# Mutations at a nanobody interface with ribonuclease VapC

A leucine on the target, ribonuclease VapC, presented both its side chain and its backbone to the starting nanobody, within a largely helical site. All structures and effects on binding described here came from computational prediction, not from experiment.

Target sequence: MFYIDTSFIAPLFINEATSDKVAAALALIPPEQLALSLWTKTEFYSLTARRVRMRELEPHMAKQLLIAFEQLLKESCRLLVPGASDFHLAAQFIQDFESGLRAGDALHLAIMQNHACETLFTLDKGMAEAAKKLGLLVST

Starting nanobody: DVQLVESGGGLVQPGGSLRLSCAASESISRGLMMAWYRQGPGEQRELVAVIIMETVTDYADSVKGRFTISRDNAKNMVYLLMSNLRPEDTAVYYCNRYESSPWGQGTQVTVSS

Structure prediction before any mutation:
């Protein structure tokens, strides 16, 4: 399975310079092989709320965007549910003090590893570097 | 990158109908919010309709119940079906990603008795 983090999924819904690239990459992945997590959902909601606070997105349009995002989660991917073991593993990853790995990124990598996802799709260079050090495959 | 070209405008009588088309040069993510805007004479450009994931739509109050936005991902097309047209619908209509630039040439719709 291919694990997609928030940085890679967000441009599908929010127009950015990377939007066309990520759309093309994800179009090649069958829905049954595409994995997101409840942590991705939390971060996407947070990102959307921040854009509203920064007056970059009108509140009504933010509600419509979240409805569409929920439809993708329901219909177009496997939704991974984090458990206590994911949080424990994330804490272990952070104990590599030279990694610079932030808590949210560590949780993505832990969920990915504990749910046997073989490839990470991310636009976050720090997460990509940490994943490679863990022996995980990284695409993008 | 992706080019968007509007077409289907024209002169129509009040109460008439018109279907606008927006052709994309390549596939656009179904998650990206696609929109129709319009700009009347001496007016600011305004949002008319939005579509996400083929099923999530929203409309300006002035066009609710008269206009229908749709998209056909297999053909890389976005449509605006306009019914019961009024003189105040006279404008250049633009298709774009929501709150994105640059803008295309648009397509002129003129509603005149």

That leucine was target Leu12. Residues are numbered sequentially along each chain, without an antibody scheme. Every mutation was made in the binder, and the parent was the best design at the time.

## 1. Gly31Gln, Leu32Asn and Val56Gln

Gly31Gln, Leu32Asn and Val56Gln together were predicted to be strongly unfavorable. In the parent's CDR1, Gly31 grazed target Leu12 and Phe13, while Leu32 lay along target Leu12 through Asn15 and shared a backbone hydrogen bond with Leu12. In CDR2, Val56 rested against target Gln64, Ile67 and Ala68. Polar replacements may have spoiled this packing, but the mutant could not be placed reliably.

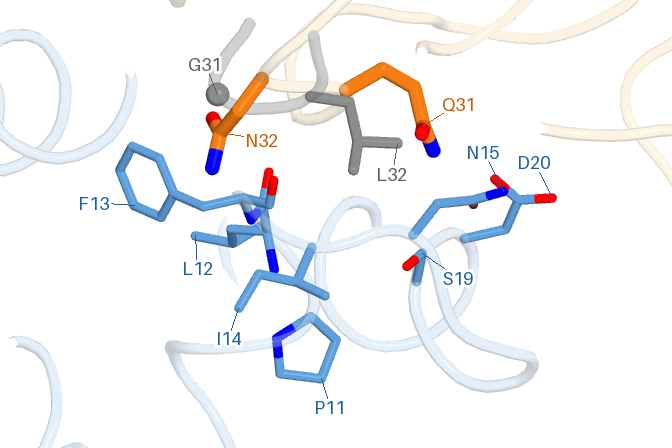
Leu32Asn and Gly31Gln are overlaid on the parent pose near target Leu12 through Asn15, with old side chains gray, new ones orange and target residues blue. Dashes in these pictures mark polar contacts in a single prediction; the text follows the consensus of the predictions, so the two can differ.

## 2. Ser29Thr and Asp58Glu

For Ser29Thr with Asp58Glu, predicted binding was sharply down. Binder Ser29 had hydrogen-bonded to the backbone of target Leu12, and binder Asp58 to target His60. Both mutations kept the functional group but added bulk, and no dependable pose emerged, suggesting tight geometry at one or both positions.

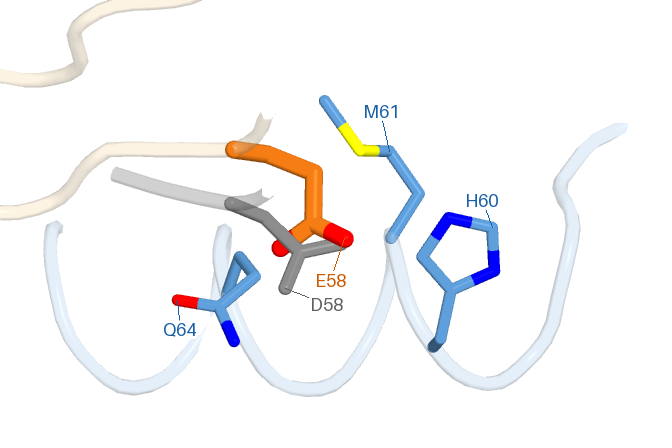
Asp58Glu is shown with target His60, Met61 and Gln64.

## 3. Gly31Thr, Leu32Ile and Tyr98Phe

The computed verdict on Gly31Thr, Leu32Ile and Tyr98Phe was that binding worsened greatly. Beta-branched side chains entered CDR1 beside target Leu12 and Phe13, while binder Tyr98, which had leaned on target Met61, lost its hydroxyl. The pose was too uncertain to show which change mattered, and the starting design remained the parent.

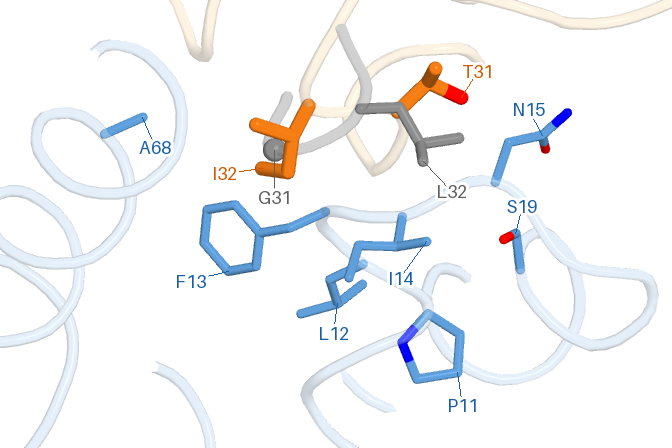
Leu32Ile and Gly31Thr are overlaid on the parent pose near target Leu12 through Asn15.

## 4. Leu32Gly

Leu32Gly was predicted to be favorable, and this mutant became the parent. Glycine gave up the packing along target Leu12 through Asn15 but kept the backbone hydrogen bond to Leu12. Binder Met53 moved from target Ala68 onto Leu12 and Phe13, and the backbone of binder Met33 bonded to target Asn15, although binder Ser29 and Ser100 lost their hydrogen bonds. Removing the side chain probably let its neighbors settle more closely.

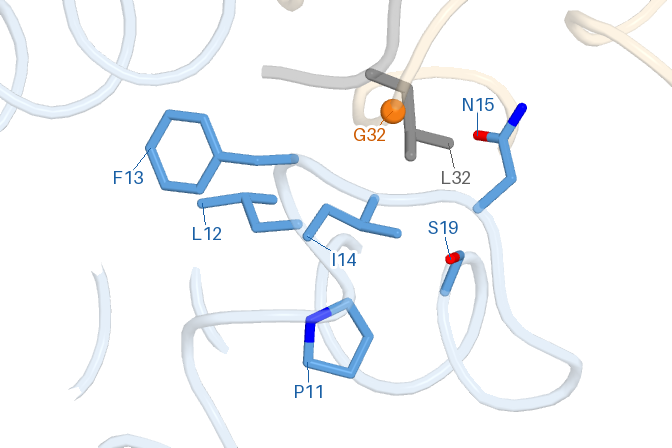
Leu32Gly is shown with target Pro11 through Asn15.

## 5. Tyr98Ser

For Tyr98Ser, modelled binding fell steeply. In the parent, this CDR3 tyrosine lay against target Met61 and bonded through its backbone to target Asn15. Serine was probably too small to cover the methionine, although the mutant gave no reliable pose to confirm this.

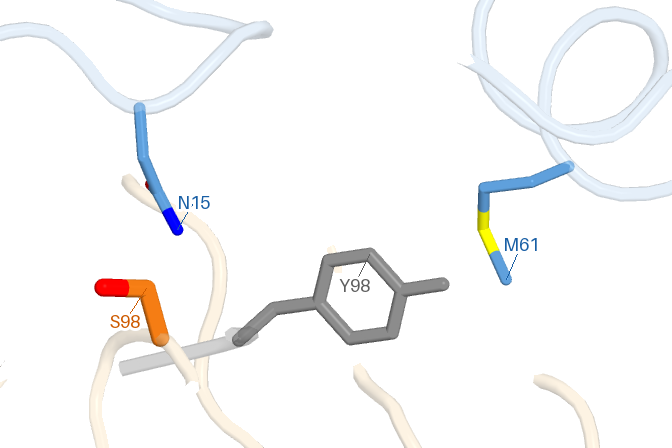
Tyr98Ser is overlaid on the parent pose beside target Asn15 and Met61.

## 6. Ser101Glu

With Ser101Glu in the binder, predicted binding held about steady. Neither side chain contacted the target consistently, which may explain why the added charge mattered little. The mutation was not kept.

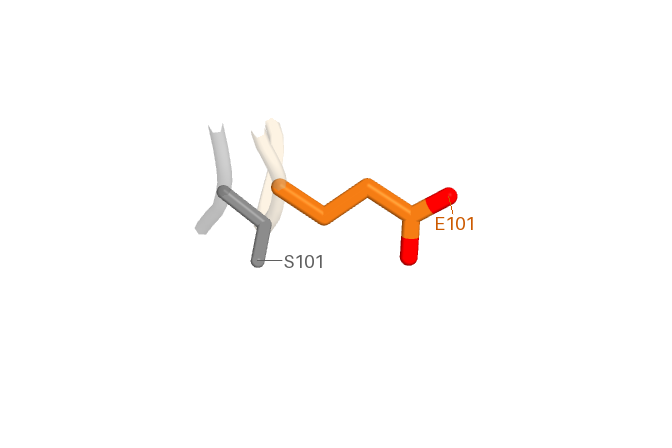
Ser101Glu is shown with no target residue near enough to draw.

## 7. Arg30Met, Gly31Met and Thr55Tyr

Arg30Met, Gly31Met and Thr55Tyr together were predicted to be strongly favorable, and all were carried forward. Binder Arg30 had only brushed target Ala23 and Ala27, whereas methionine nestled against these and Leu12 and Leu26, a nonpolar patch suited to an uncharged chain. Binder Met31 remained peripheral.

At binder position 55, threonine's hydrogen bond to target Gln71 gave way to a ring lying across Ala68, Gln71, Leu72 and Glu75, with a hydrogen bond to Ser76. Binder Met33 also gained contact with target Phe13. The added packing plausibly drove the gain, but this mutant alone could not apportion the credit.

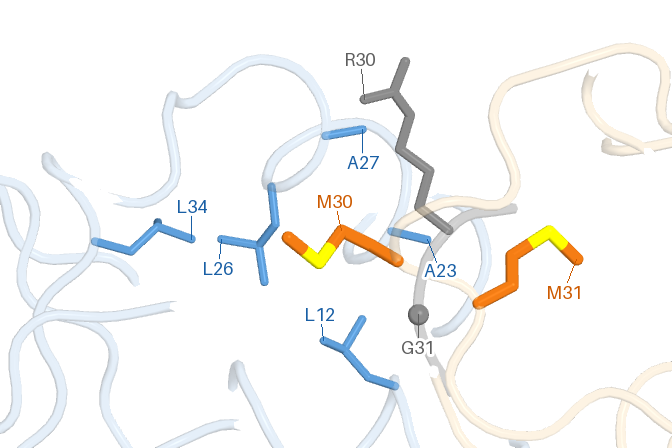
Arg30Met and Gly31Met are shown near target Leu12, Ala23, Leu26 and Ala27, with the old binder overlaid on the new pose.

## 8. Tyr55Ser

For Tyr55Ser, predicted binding dropped markedly. Serine hydrogen-bonded to target Gln71, as threonine had, but lost the broad helix contact and the bond to target Ser76. A small polar group seemed a poor substitute for the ring.

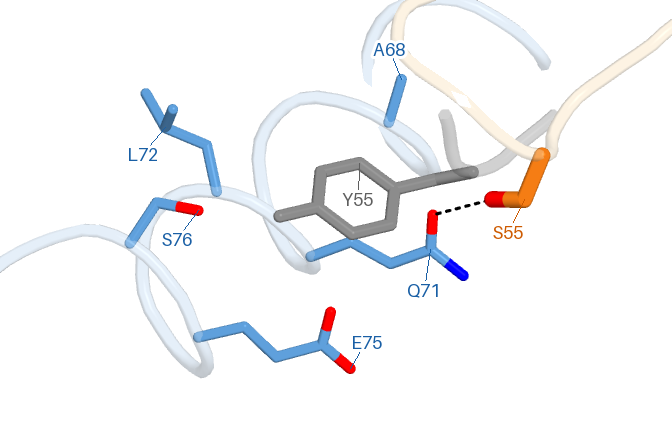
Tyr55Ser is shown with target Ala68, Gln71, Leu72, Glu75 and Ser76.

## 9. Glu54Gln and Tyr55His

The computed verdict on Glu54Gln with Tyr55His was much weaker binding. Binder position 54 had no stable target contact before or after, and histidine retained none of tyrosine's contacts. Its smaller, more polar ring was the likelier cause, although it was not tested alone.

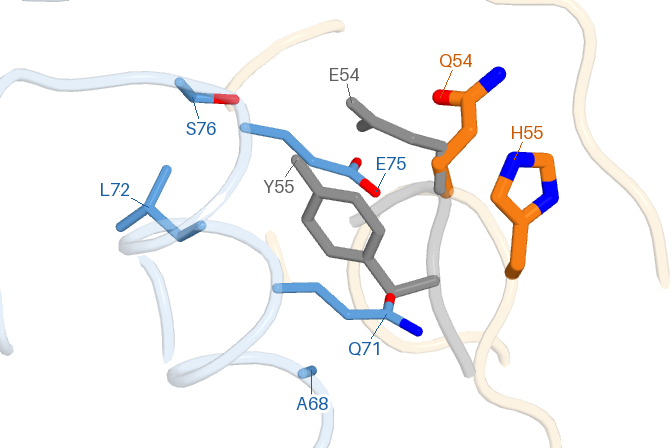
Tyr55His and Glu54Gln are shown near target Gln71, Leu72 and Glu75.

## 10. Asp58Thr

Asp58Thr was predicted to be highly unfavorable. The hydrogen bond and packing with target His60 disappeared, and the binder shifted, leaving threonine against target Ala68. Binder Met30 also lost contact with target Leu12. The short carboxylate may therefore have helped to orient the whole nanobody.

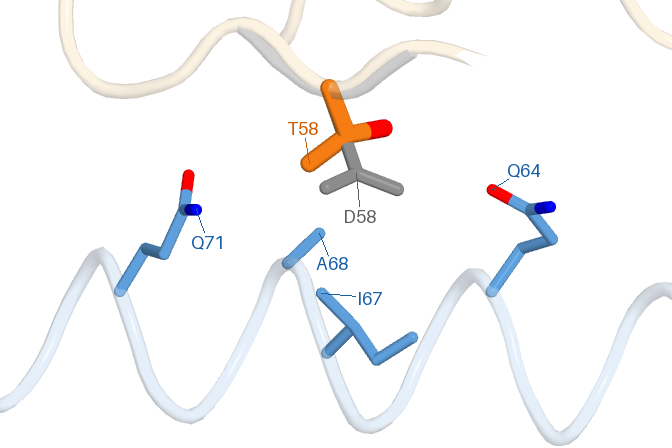
Asp58Thr is shown near target Gln64, Ile67, Ala68 and Gln71, with the old binder overlaid on the new pose.

## 11. Ser27Ala, Asp58Gly and Arg97Lys

For Ser27Ala, Asp58Gly and Arg97Lys, modelled binding was far lower. In the parent, Ser27 only skimmed target Ala27, but Asp58 bonded to target His60 and Arg97 formed a salt bridge with target Asp20. The mutant had no well-defined pose. Losing the binder's aspartate might have sufficed, so the effect of lysine remained unresolved.

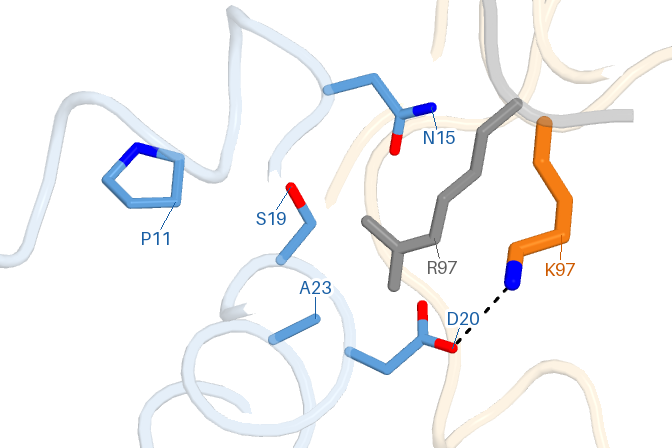
Arg97Lys is shown near target Asn15, Ser19 and Asp20.

## 12. Glu99Tyr

With Glu99Tyr in the binder, predicted binding worsened. Glutamate had lightly touched target Asn15 and Glu56, and tyrosine grazed only Asn15. These marginal contacts did not explain the loss.

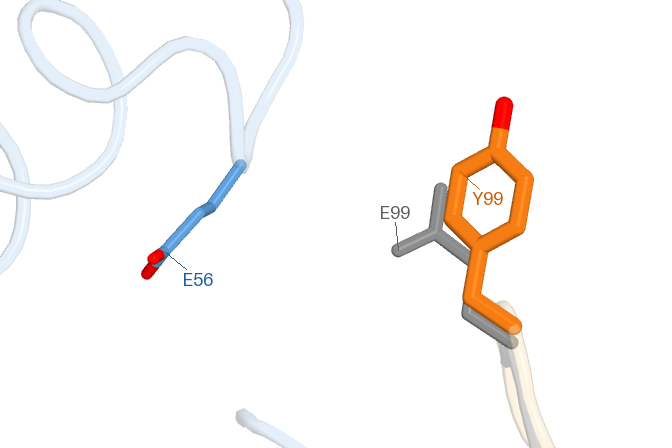
Glu99Tyr is shown beside target Glu56.

## 13. Glu99Gln and Ser100Gly

Glu99Gln with Ser100Gly was predicted to be favorable, and both were kept. Where glutamate had made only glancing contact, glutamine hydrogen-bonded to target Arg51 and the backbone of Glu56. Glycine gave up serine's hydrogen bond to target Asn15, present in this parent, while binder Tyr98 gained contact with target Leu57. A neutral amide, able to donate and accept hydrogen bonds, probably suited these oppositely charged neighbors, although glycine's flexibility may also have contributed.

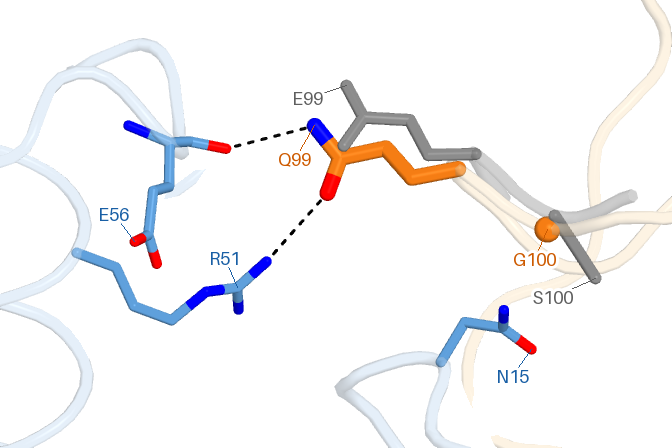
Glu99Gln and Ser100Gly are shown with target Asn15, Arg51 and Glu56.

## 14. Tyr55Phe

For Tyr55Phe, predicted binding was essentially flat, and the parent kept tyrosine. Phenylalanine still covered target Ala68, Gln71, Leu72 and Glu75 but could not hydrogen-bond to Ser76. The ring thus appeared to matter more than its hydroxyl.

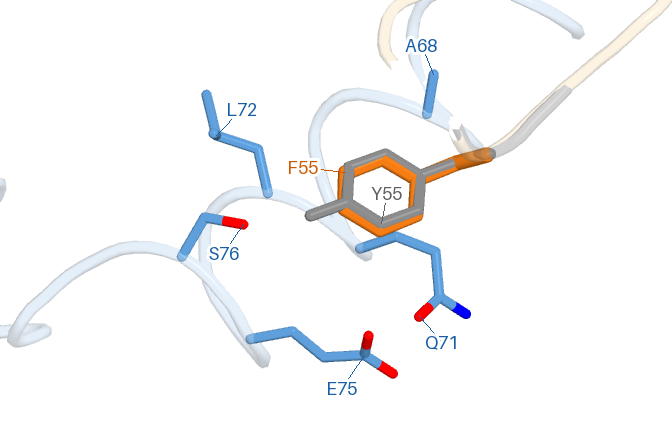
Tyr55Phe is shown with target Ala68, Gln71, Leu72, Glu75 and Ser76.

## 15. Gly32Glu and Tyr55Phe

The computed verdict on Gly32Glu with Tyr55Phe was a large loss of binding. Glutamate kept the backbone bond to target Leu12 but placed a charged side chain against nonpolar Leu12 and Phe13. Binder Met53 left target Phe13, binder Phe55 retained only target Gln71, and binder Gln99 lost its bond to target Arg51. Since Tyr55Phe alone had changed little, crowding or charge from the glutamate was the probable cause.

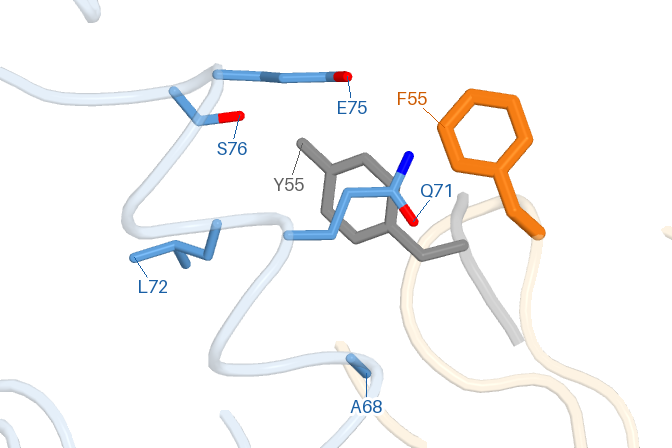
Tyr55Phe in the double mutant is shown with target Ala68, Gln71, Leu72, Glu75 and Ser76.

## The final design and the preferences of VapC

Mutant 13 was the best design overall, carrying Arg30Met, Gly31Met, Leu32Gly, Thr55Tyr, Glu99Gln and Ser100Gly. Its interface was modelled with confidence, and its predicted binding was far better than that of the starting design.

Final nanobody: DVQLVESGGGLVQPGGSLRLSCAASESISMMGMMAWYRQGPGEQRELVAVIIMEYVTDYADSVKGRFTISRDNAKNMVYLLMSNLRPEDTAVYYCNRYQGSPWGQGTQVTVSS

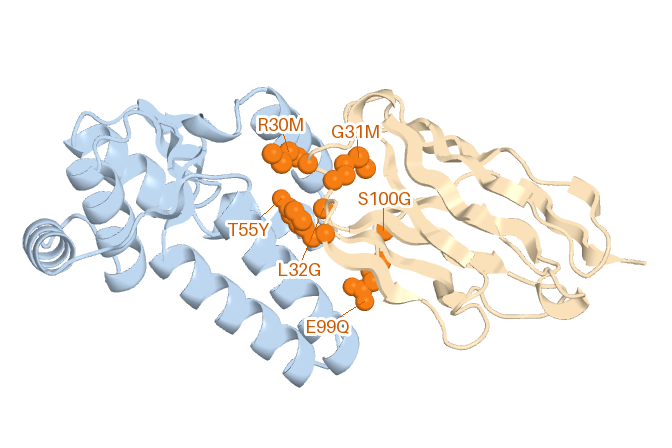
The final complex is shown with the target pale blue, the binder pale orange and side chains that differ from the start as orange spheres.

The predictions favored a tyrosine or phenylalanine ring at binder position 55, lying on the target helix around Leu72, and aspartate at 58, facing target His60. They preferred glycine at 32, where the backbone alone engaged target Leu12, and tyrosine at 98 against target Met61. Methionine at 30, on the nonpolar patch around target Leu26, and glutamine at 99, near target Arg51 and Glu56, were supported only in combination with other mutations. Binder Met33, Ile52 and Val56 supplied further packing and Arg97 a salt bridge, although none was tested alone.

The predictions disfavored serine in place of the aromatic rings at binder positions 55 and 98, replacement of Asp58, tyrosine at 99 and, probably, histidine at 55 or a bulky or charged side chain at 32.